Designing a nanobody against a LuxR family protein

The target is a bacterial regulatory protein of the LuxR family from Burkholderia oklahomensis, possibly just one domain of it. The binding site spans several helices and nearby loops, including a stretch near the N-terminus. The binder is a nanobody, and residues are numbered sequentially along each chain, not by an antibody scheme.

Target sequence: MQALSSAAAPEPAVTLSPRERQVLNRVVRGRTSARIAEWLHLSVETVETYRLRLMRKLGVGDITGLMRLASKEGMPDTGNG

Starting nanobody: QVQLQESGGGLVQPGGSLRLSCAASGLTIGLSLMSWYRQAPGKERELVATTTAGGTRTQYADSVKGRFTISRDNAKNTVSLQMNSLKPEDTAVYYCNLDILLGDPDIHYWGQGTQVTVSS

Predicted complex (target, then binder):
């Protein structure tokens, strides 16, 4: 299988930005917005905005649903970076 | 190993219909975005349709809106593309794409492709 970067074809509008992916991966591992904000050098308010935006993009209505889907798929280790 | 297998391609007359299917193995689809792309000879690969984990958000290329429908069945670990009112311009190899989202950096998987030919 071969990876396809976003530069080779238009990305779907519903895909996540790199920041949204970083937030998603910490949220599903139970990190608080405050810890995520510290890790990414952002305000807590900004992290909360990313959380809402990514859930809207994914079409997932609440955190419980997000966590359930993540658990079914499995979560690779992203480290605490 | 995560693998994607497309099926359902073939030769069809203009105005006809086909249903493509993509089965994922090696991973239970959950949050992953699932998309169909196509590539005609001499052209770049283009996005055709995408659906999100919840299935409530979809996106289609303008050239296929109203004719193609993407759907996913998480219980069967599949995504499908119903293609109606096919035109010669739809002739291409169609590829299934899975964007894992839970990885960092981005991880995408591609199938081998299935040929769709619309010709009289």
């Amino acid at each position: 299988m071969q990876a396809l970067s976003s530069a080779a074809a238009p990305e779907p509008a519903v895909t996540l930005s790199p920041r949204e992916r970083q937030v998603l991966n910490r949220v599903v591992r139970g990190r608080t917005s405050a810890r995520i904000a510290e890790w990414l050098h952002l305000s807590v308010e900004t992290v909360e905005t990313y959380r809402l935006r990514l859930m809207r993009k994914l079409g997932v209505g609440d955190i419980t649903g997000l966590m359930r889907l993540a658990s079914k798929e499995g979560m690779p280790d992203t480290g605490n970076g | 190993q995560v693998q994607l297998q497309e099926s359902g391609g073939g030769l069809v007359q203009p105005g006809g219909s086909l249903r493509l299917s993509c089965a994922a193995s090696g991973l239970t689809i959950g949050l992953s975005l699932m998309s169909w792309y196509r590539q005609a000879p001499g052209k770049e690969r283009e996005l055709v349709a995408t659906t999100t984990a919840g299935g409530t958000r979809t996106q289609y290329a303008d050239s296929v809106k109203g004719r193609f429908t993407i759907s996913r069945d998480n219980a069967k670990n599949t995504v499908s593309l119903q293609m109606n009112s096919l035109k010669p311009e739809d002739t291409a190899v169609y590829y299934c794409n899975l964007d894992i989202l839970l990885g960092d950096p981005d991880i995408h998987y591609w199938g081998q492709g299935t040929q769709v030919t619309v010709s009289s």

Every structure and binding outcome here is computed, not measured. At the start, the binder's CDR1 loop lies against target L66, L69, A70 and E73, CDR2 against V14 and L58, and CDR3 against R21, L24 and V28. Each round mutates the best design so far and is compared with it. Mutated residues always belong to the binder.

The first round makes T52->N in CDR2 and D106->N in CDR3. T52 touches target V14 and L58 and hydrogen-bonds to the L58 backbone, while D106 forms a salt bridge with target R21. Would the pair help or hurt the interaction? Help, the prediction says, and both are carried forward. The binder shifts, N52 hydrogen-bonds to the target's K57 backbone, and N106 only grazes R21. That salt bridge appears dispensable, though neither mutation can be credited alone.

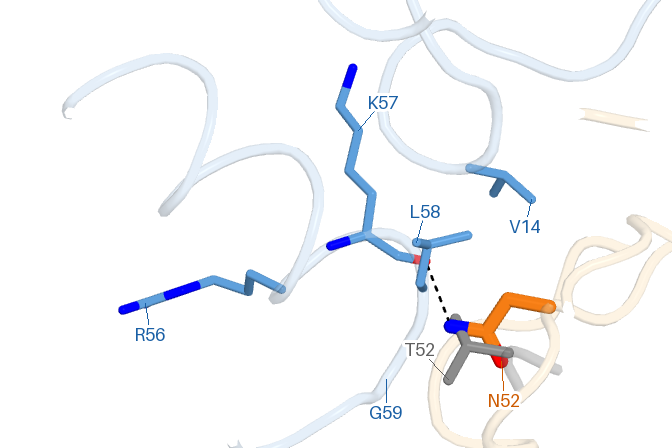
T52->N near target V14, K57 and L58, with the old side chain gray, the new one orange and target residues blue. The close-ups each come from a single predicted structure, whose polar contacts are dashed; a bond that most other predictions lack is treated as absent in the text.

Next come L102->V and D104->E in CDR3. L102 rests on target L24, V28, A70 and M75, whereas D104 has no lasting contact. What is the impact on binding strength? It is predicted to decrease. E104 gains a salt bridge with target R26, but V102 no longer reaches A70. The shorter side chain may underfill this hydrophobic patch, though the pairing leaves the cause open.

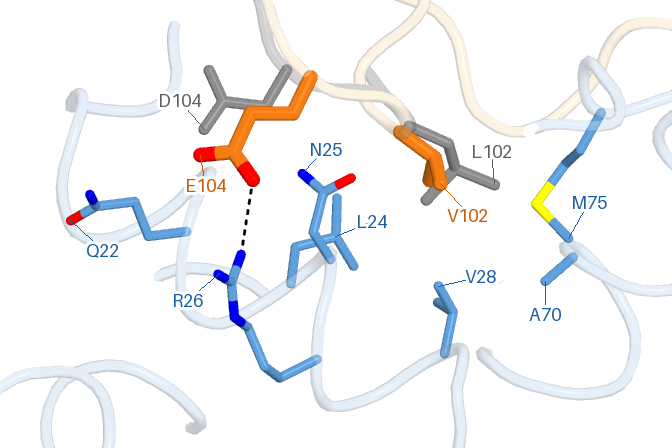
L102->V and D104->E with target L24, R26, V28 and A70.

In CDR1, S32 hydrogen-bonds to target E73. Is S32->N an improvement? No, it is a predicted step backward. N32 loses the bond and hardly meets E73, suggesting that serine's short hydroxyl fits the spacing better than a longer amide.

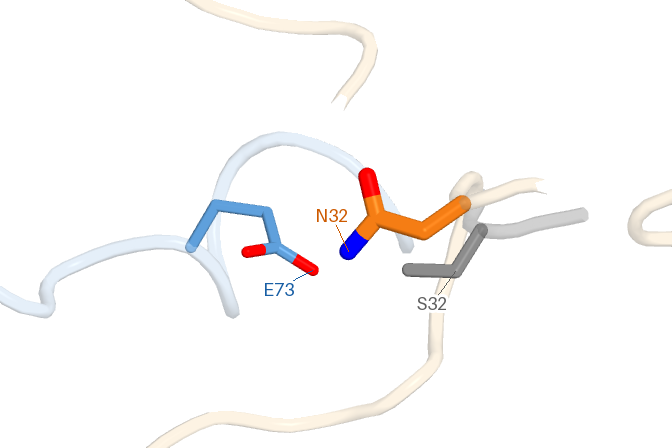
S32->N beside target E73.

A53, in CDR2, only brushes target L58. Does A53->P leave binding intact? Yes, and predicted binding improves, so the proline stays. P53 settles against L58, although N52 loses its own contact there. The ring probably adds nonpolar surface and may also stiffen the loop.

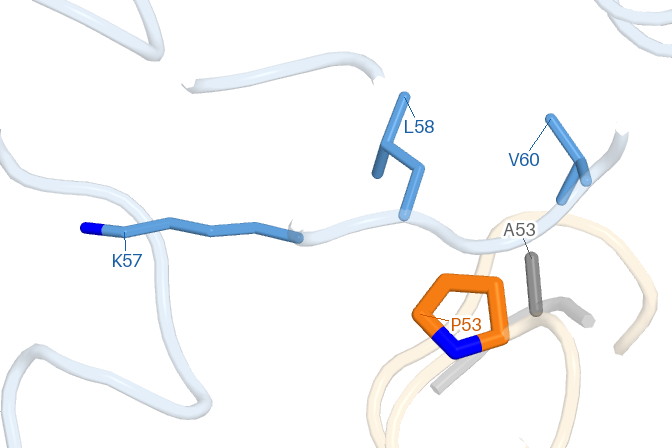
A53->P near target K57, L58 and V60.

The fifth round pairs D99->L with P105->S in CDR3. D99 forms a salt bridge with target R21, and P105 has no stable contact. Would these help or hurt? Hurt, and badly, in the prediction. The variant cannot be placed on the target with confidence, so its contacts are unknown. Losing both a charge pair and a loop-stiffening proline is a plausible cause.

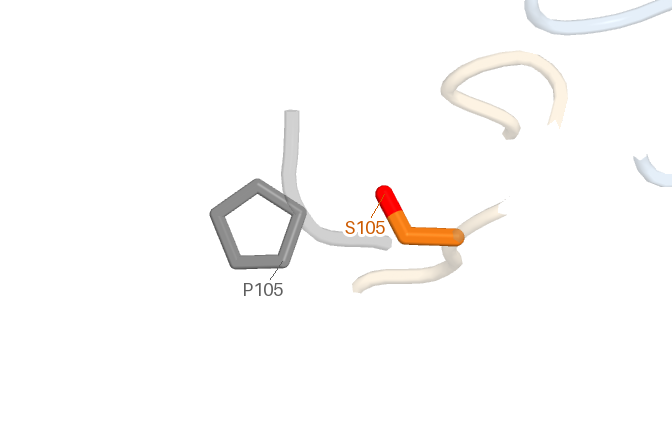
P105->S, with the variant overlaid on the earlier pose and no target residue near enough to draw.

Now R57->H in CDR2 joins D104->E. The binder's R57 hydrogen-bonds to the target's A13 backbone and lies against K57, while D104 has no regular partner. How does binding strength respond? The predicted strength falls. H57 loses both contacts and just skims target R56, while E104 again pairs with R26. Histidine may lack the necessary reach, but D104->E could also contribute.

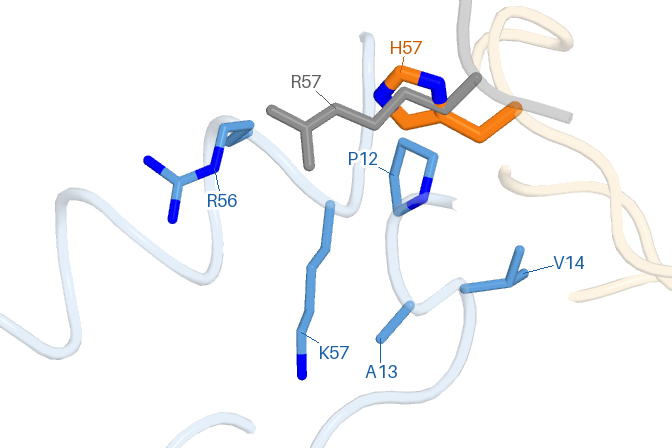
R57->H near target A13, R56 and K57.

T28, in CDR1, makes only glancing contact with target E73. Is T28->I an improvement? No, the computed result is worse. I28 leans on target K72, while the binder's L47 and Q59 lose touch with target P10. A larger, nonpolar side chain may sit poorly at this charged edge and nudge the binder out of place.

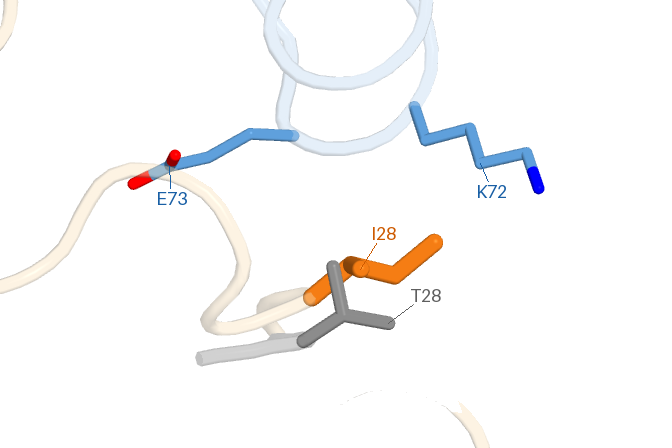
T28->I beside target K72 and E73.

The eighth round combines T28->S and L33->I in CDR1. T28 grazes target E73, and L33 covers target P10, V14 and T15. Is binding left intact? No, it is predicted to suffer. S28 still grazes E73, but I33 loses P10, as do the binder's T50 and Q59. Isoleucine branches closer to the backbone, which may spoil the fit, though this round cannot separate the mutations.

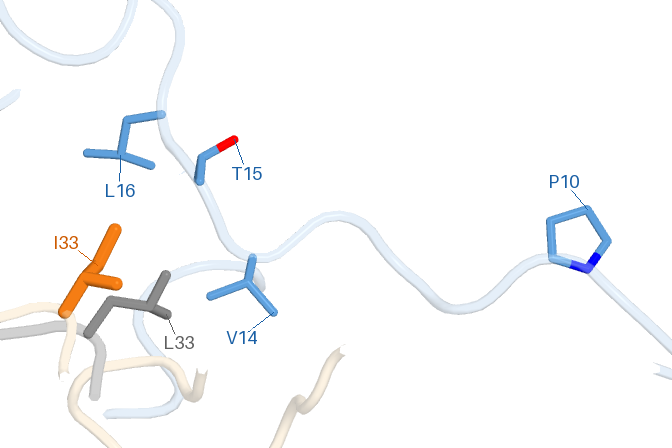
L33->I near target P10, V14 and T15.

D99->L is now tried alone, at the salt bridge with target R21. Would it help or hurt? It is expected to hurt. L99 finds no lasting partner, the binder shifts, and its L33 and T50 lose target T15 and V14, respectively. The charge pair likely helps hold the binder in register.

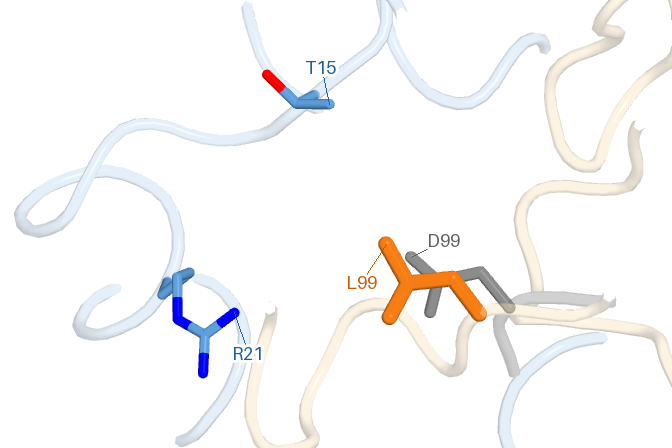
D99->L near target T15 and R21.

N106 makes no consistent target contact at this stage. What does N106->S do to binding strength? Predicted strength is about the same, and N106 is kept. S106 finds no partner either, which probably explains why the position tolerates either neutral polar residue.

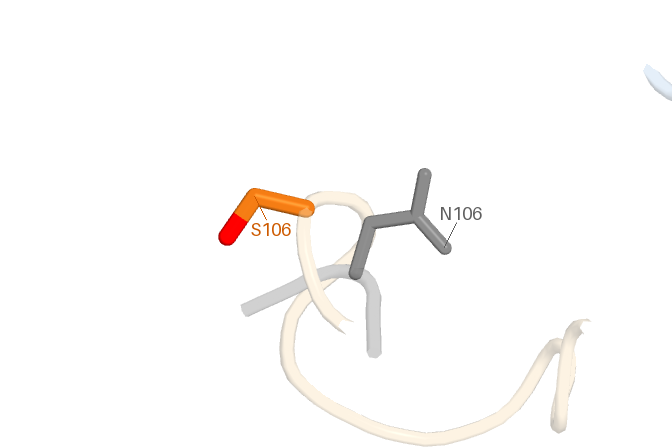
N106->S, with the old binder overlaid on the new pose and no target residue near enough to draw.

P105 likewise has no steady hold on the target. Is P105->S alone an improvement? No, the prediction puts it behind. S105 brushes target R21 and CDR3 gains backbone hydrogen bonds, but the binder's L33 and T50 lose target P10. Proline restricts backbone motion, so it may matter by shaping the loop.

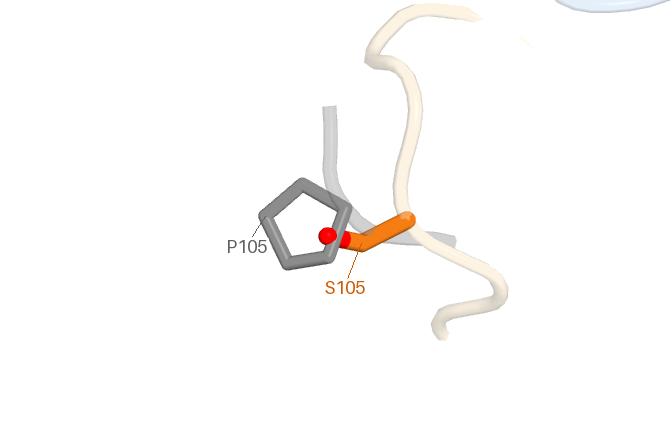
P105->S, with no target residue near enough to draw.

The twelfth round makes T28->S, next to target E73, together with P105->S, which has no settled partner to lose. Does binding survive intact? No, modelled binding weakens. S28 hydrogen-bonds to E73, but the same P10 contacts disappear. The new bond apparently cannot offset losing the proline.

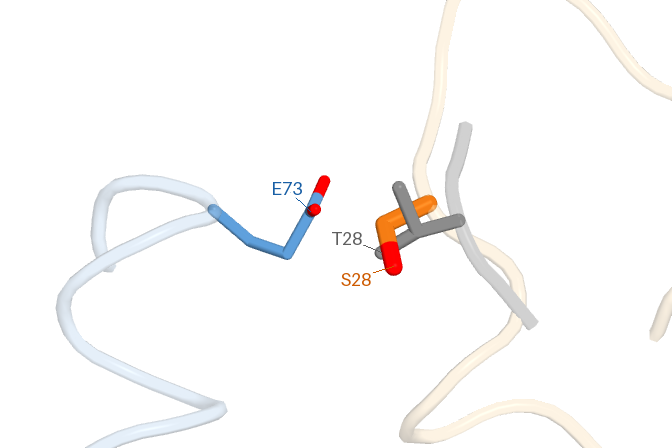
T28->S beside target E73.

Next, I100->N accompanies P105->S. Neither original CDR3 residue touches the target consistently. Would the pair help or hurt? Hurt, by the prediction. The N100 backbone hydrogen-bonds to target R21, while L33 again loses target P10. That bond also appears with P105->S alone, so this round says little about asparagine itself.

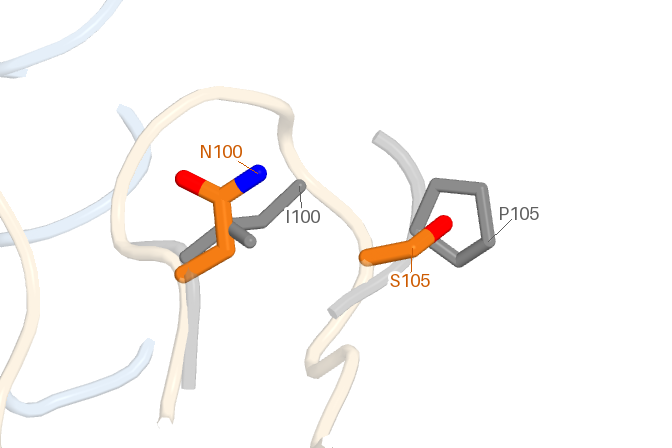
I100->N and P105->S, with no target residue near enough to draw.

I100->N is then paired with L101->F. I100 has no regular contact, and L101 lightly touches target R21, L24, N25 and L58. What happens to binding strength? It is predicted to increase, and both mutations are carried forward. N100 hydrogen-bonds to target E73. F101 nestles against T15, L16, R21 and L58, and its backbone bonds to N25. The ring plausibly fills space that leucine leaves open while the amide satisfies a nearby acid, but their shares of the gain are unknown.

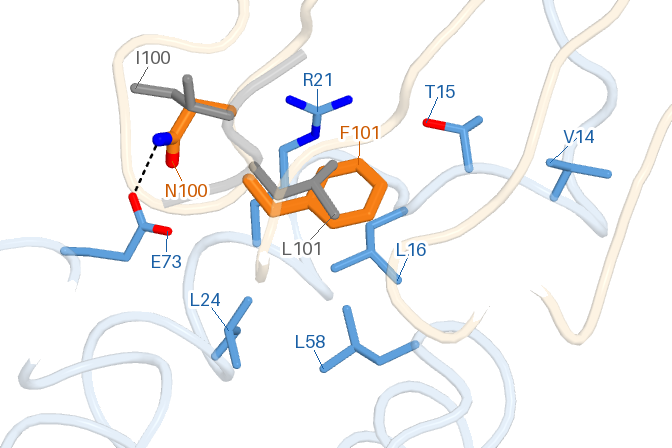
L101->F and I100->N with target T15, L16, R21, L58 and E73.

On this new background, T28 hydrogen-bonds to target E73 and L33 still covers target P10, V14 and T15. Is T28->S with L33->I an improvement here? No, it is a large predicted step backward. The binder shifts, S28 touches E73 without the bond, and I33 keeps only V14. F101 also loses target T15, suggesting that the disturbance spreads to CDR3.

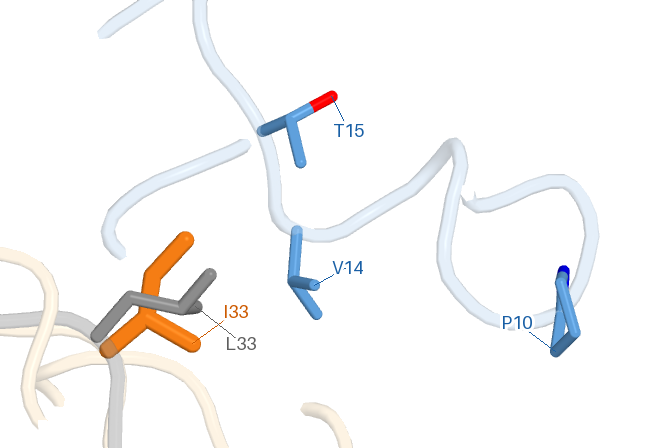
L33->I near target P10, V14 and T15.

The sixteenth round returns to T28->S with P105->S. T28 bonds to target E73, and P105 now rests against target R21. Do they leave binding intact? No, they impair it in the model. Both serines make backbone hydrogen bonds to those same partners, but F101 loses target T15 and R21. A looser CDR3 may seat the ring less well.

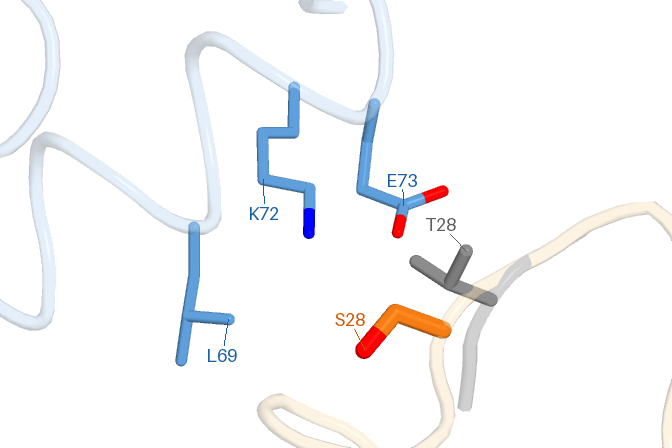
T28->S near target L69, K72 and E73.

Would P105->S alone, at that contact with target R21, help or hurt? It is predicted to hurt greatly. S105 scarcely meets R21, F101 again loses T15 and R21, and L102 loses target L24. This supports the idea that proline positions its hydrophobic neighbors. The contacts do not clearly explain why the drop is milder with T28->S present.

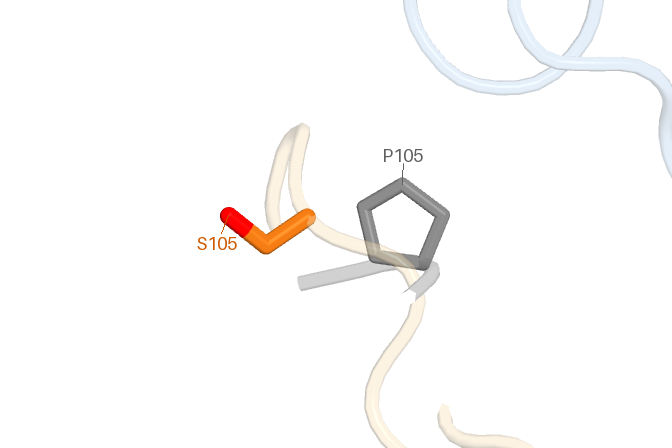
P105->S, with the old binder overlaid on the new pose and no target residue near enough to draw.

L102 now sits among target L24, V28, A70, E73 and M75. What is the impact of L102->H? Predicted binding strength drops sharply. H102 retains only V28 and E73. A flat, polar ring seems a poor match for this mostly hydrophobic patch, which valine also covers less fully than leucine.

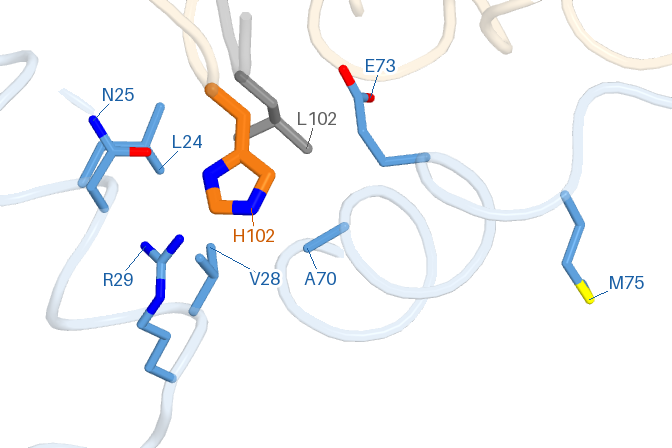
L102->H among target L24, V28, A70, E73 and M75.

L33->I is tried alone, where leucine spans target P10, V14 and T15. Is it an improvement? No, it is predicted to be far worse. I33 holds only V14, and the binder's R57 and L102 lose target K57 and E73, respectively. This mutation is enough for a large drop without T28->S. Since the two residues are isomers, shape is the likely reason.

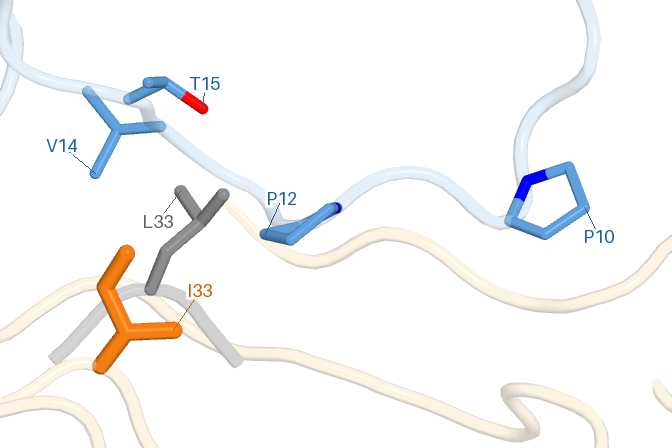
L33->I near target P10, V14 and T15.

The best design overall comes from round fourteen and carries T52->N, A53->P, I100->N, L101->F and D106->N. It is predicted to bind far better than the starting nanobody, with a confidently modelled interface.

Final nanobody: QVQLQESGGGLVQPGGSLRLSCAASGLTIGLSLMSWYRQAPGKERELVATTNPGGTRTQYADSVKGRFTISRDNAKNTVSLQMNSLKPEDTAVYYCNLDNFLGDPNIHYWGQGTQVTVSS

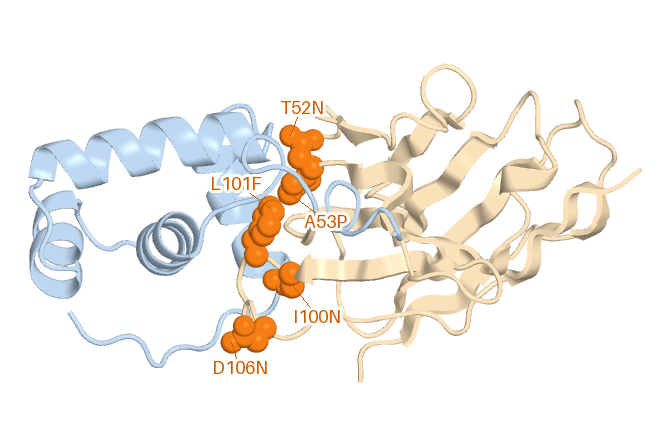
The final complex, with the target pale blue, the binder pale orange and side chains that differ from the start as orange spheres.

For this target, the predictions favor closely fitted hydrophobic side chains: leucine at binder position 33 over target P10, V14 and T15, proline at 53 against L58, and leucine at 102 among L24, V28, A70 and M75. They also favor an acid at 99 facing target R21, the small polar T28 and S32 near target E73, and proline at 105, probably to shape CDR3. With support only from paired mutations, they favor an aromatic ring at 101, N100 toward target E73, and N52 and R57 bonding to the target's backbone. Position 106 accepts asparagine or serine.

The predictions discourage isoleucine at 28 or 33, asparagine at 32, leucine at 99, serine at 105, and a polar or possibly a shorter residue at 102. An added hydrogen bond or salt bridge is not enough to expect better binding when existing packing is lost along the way.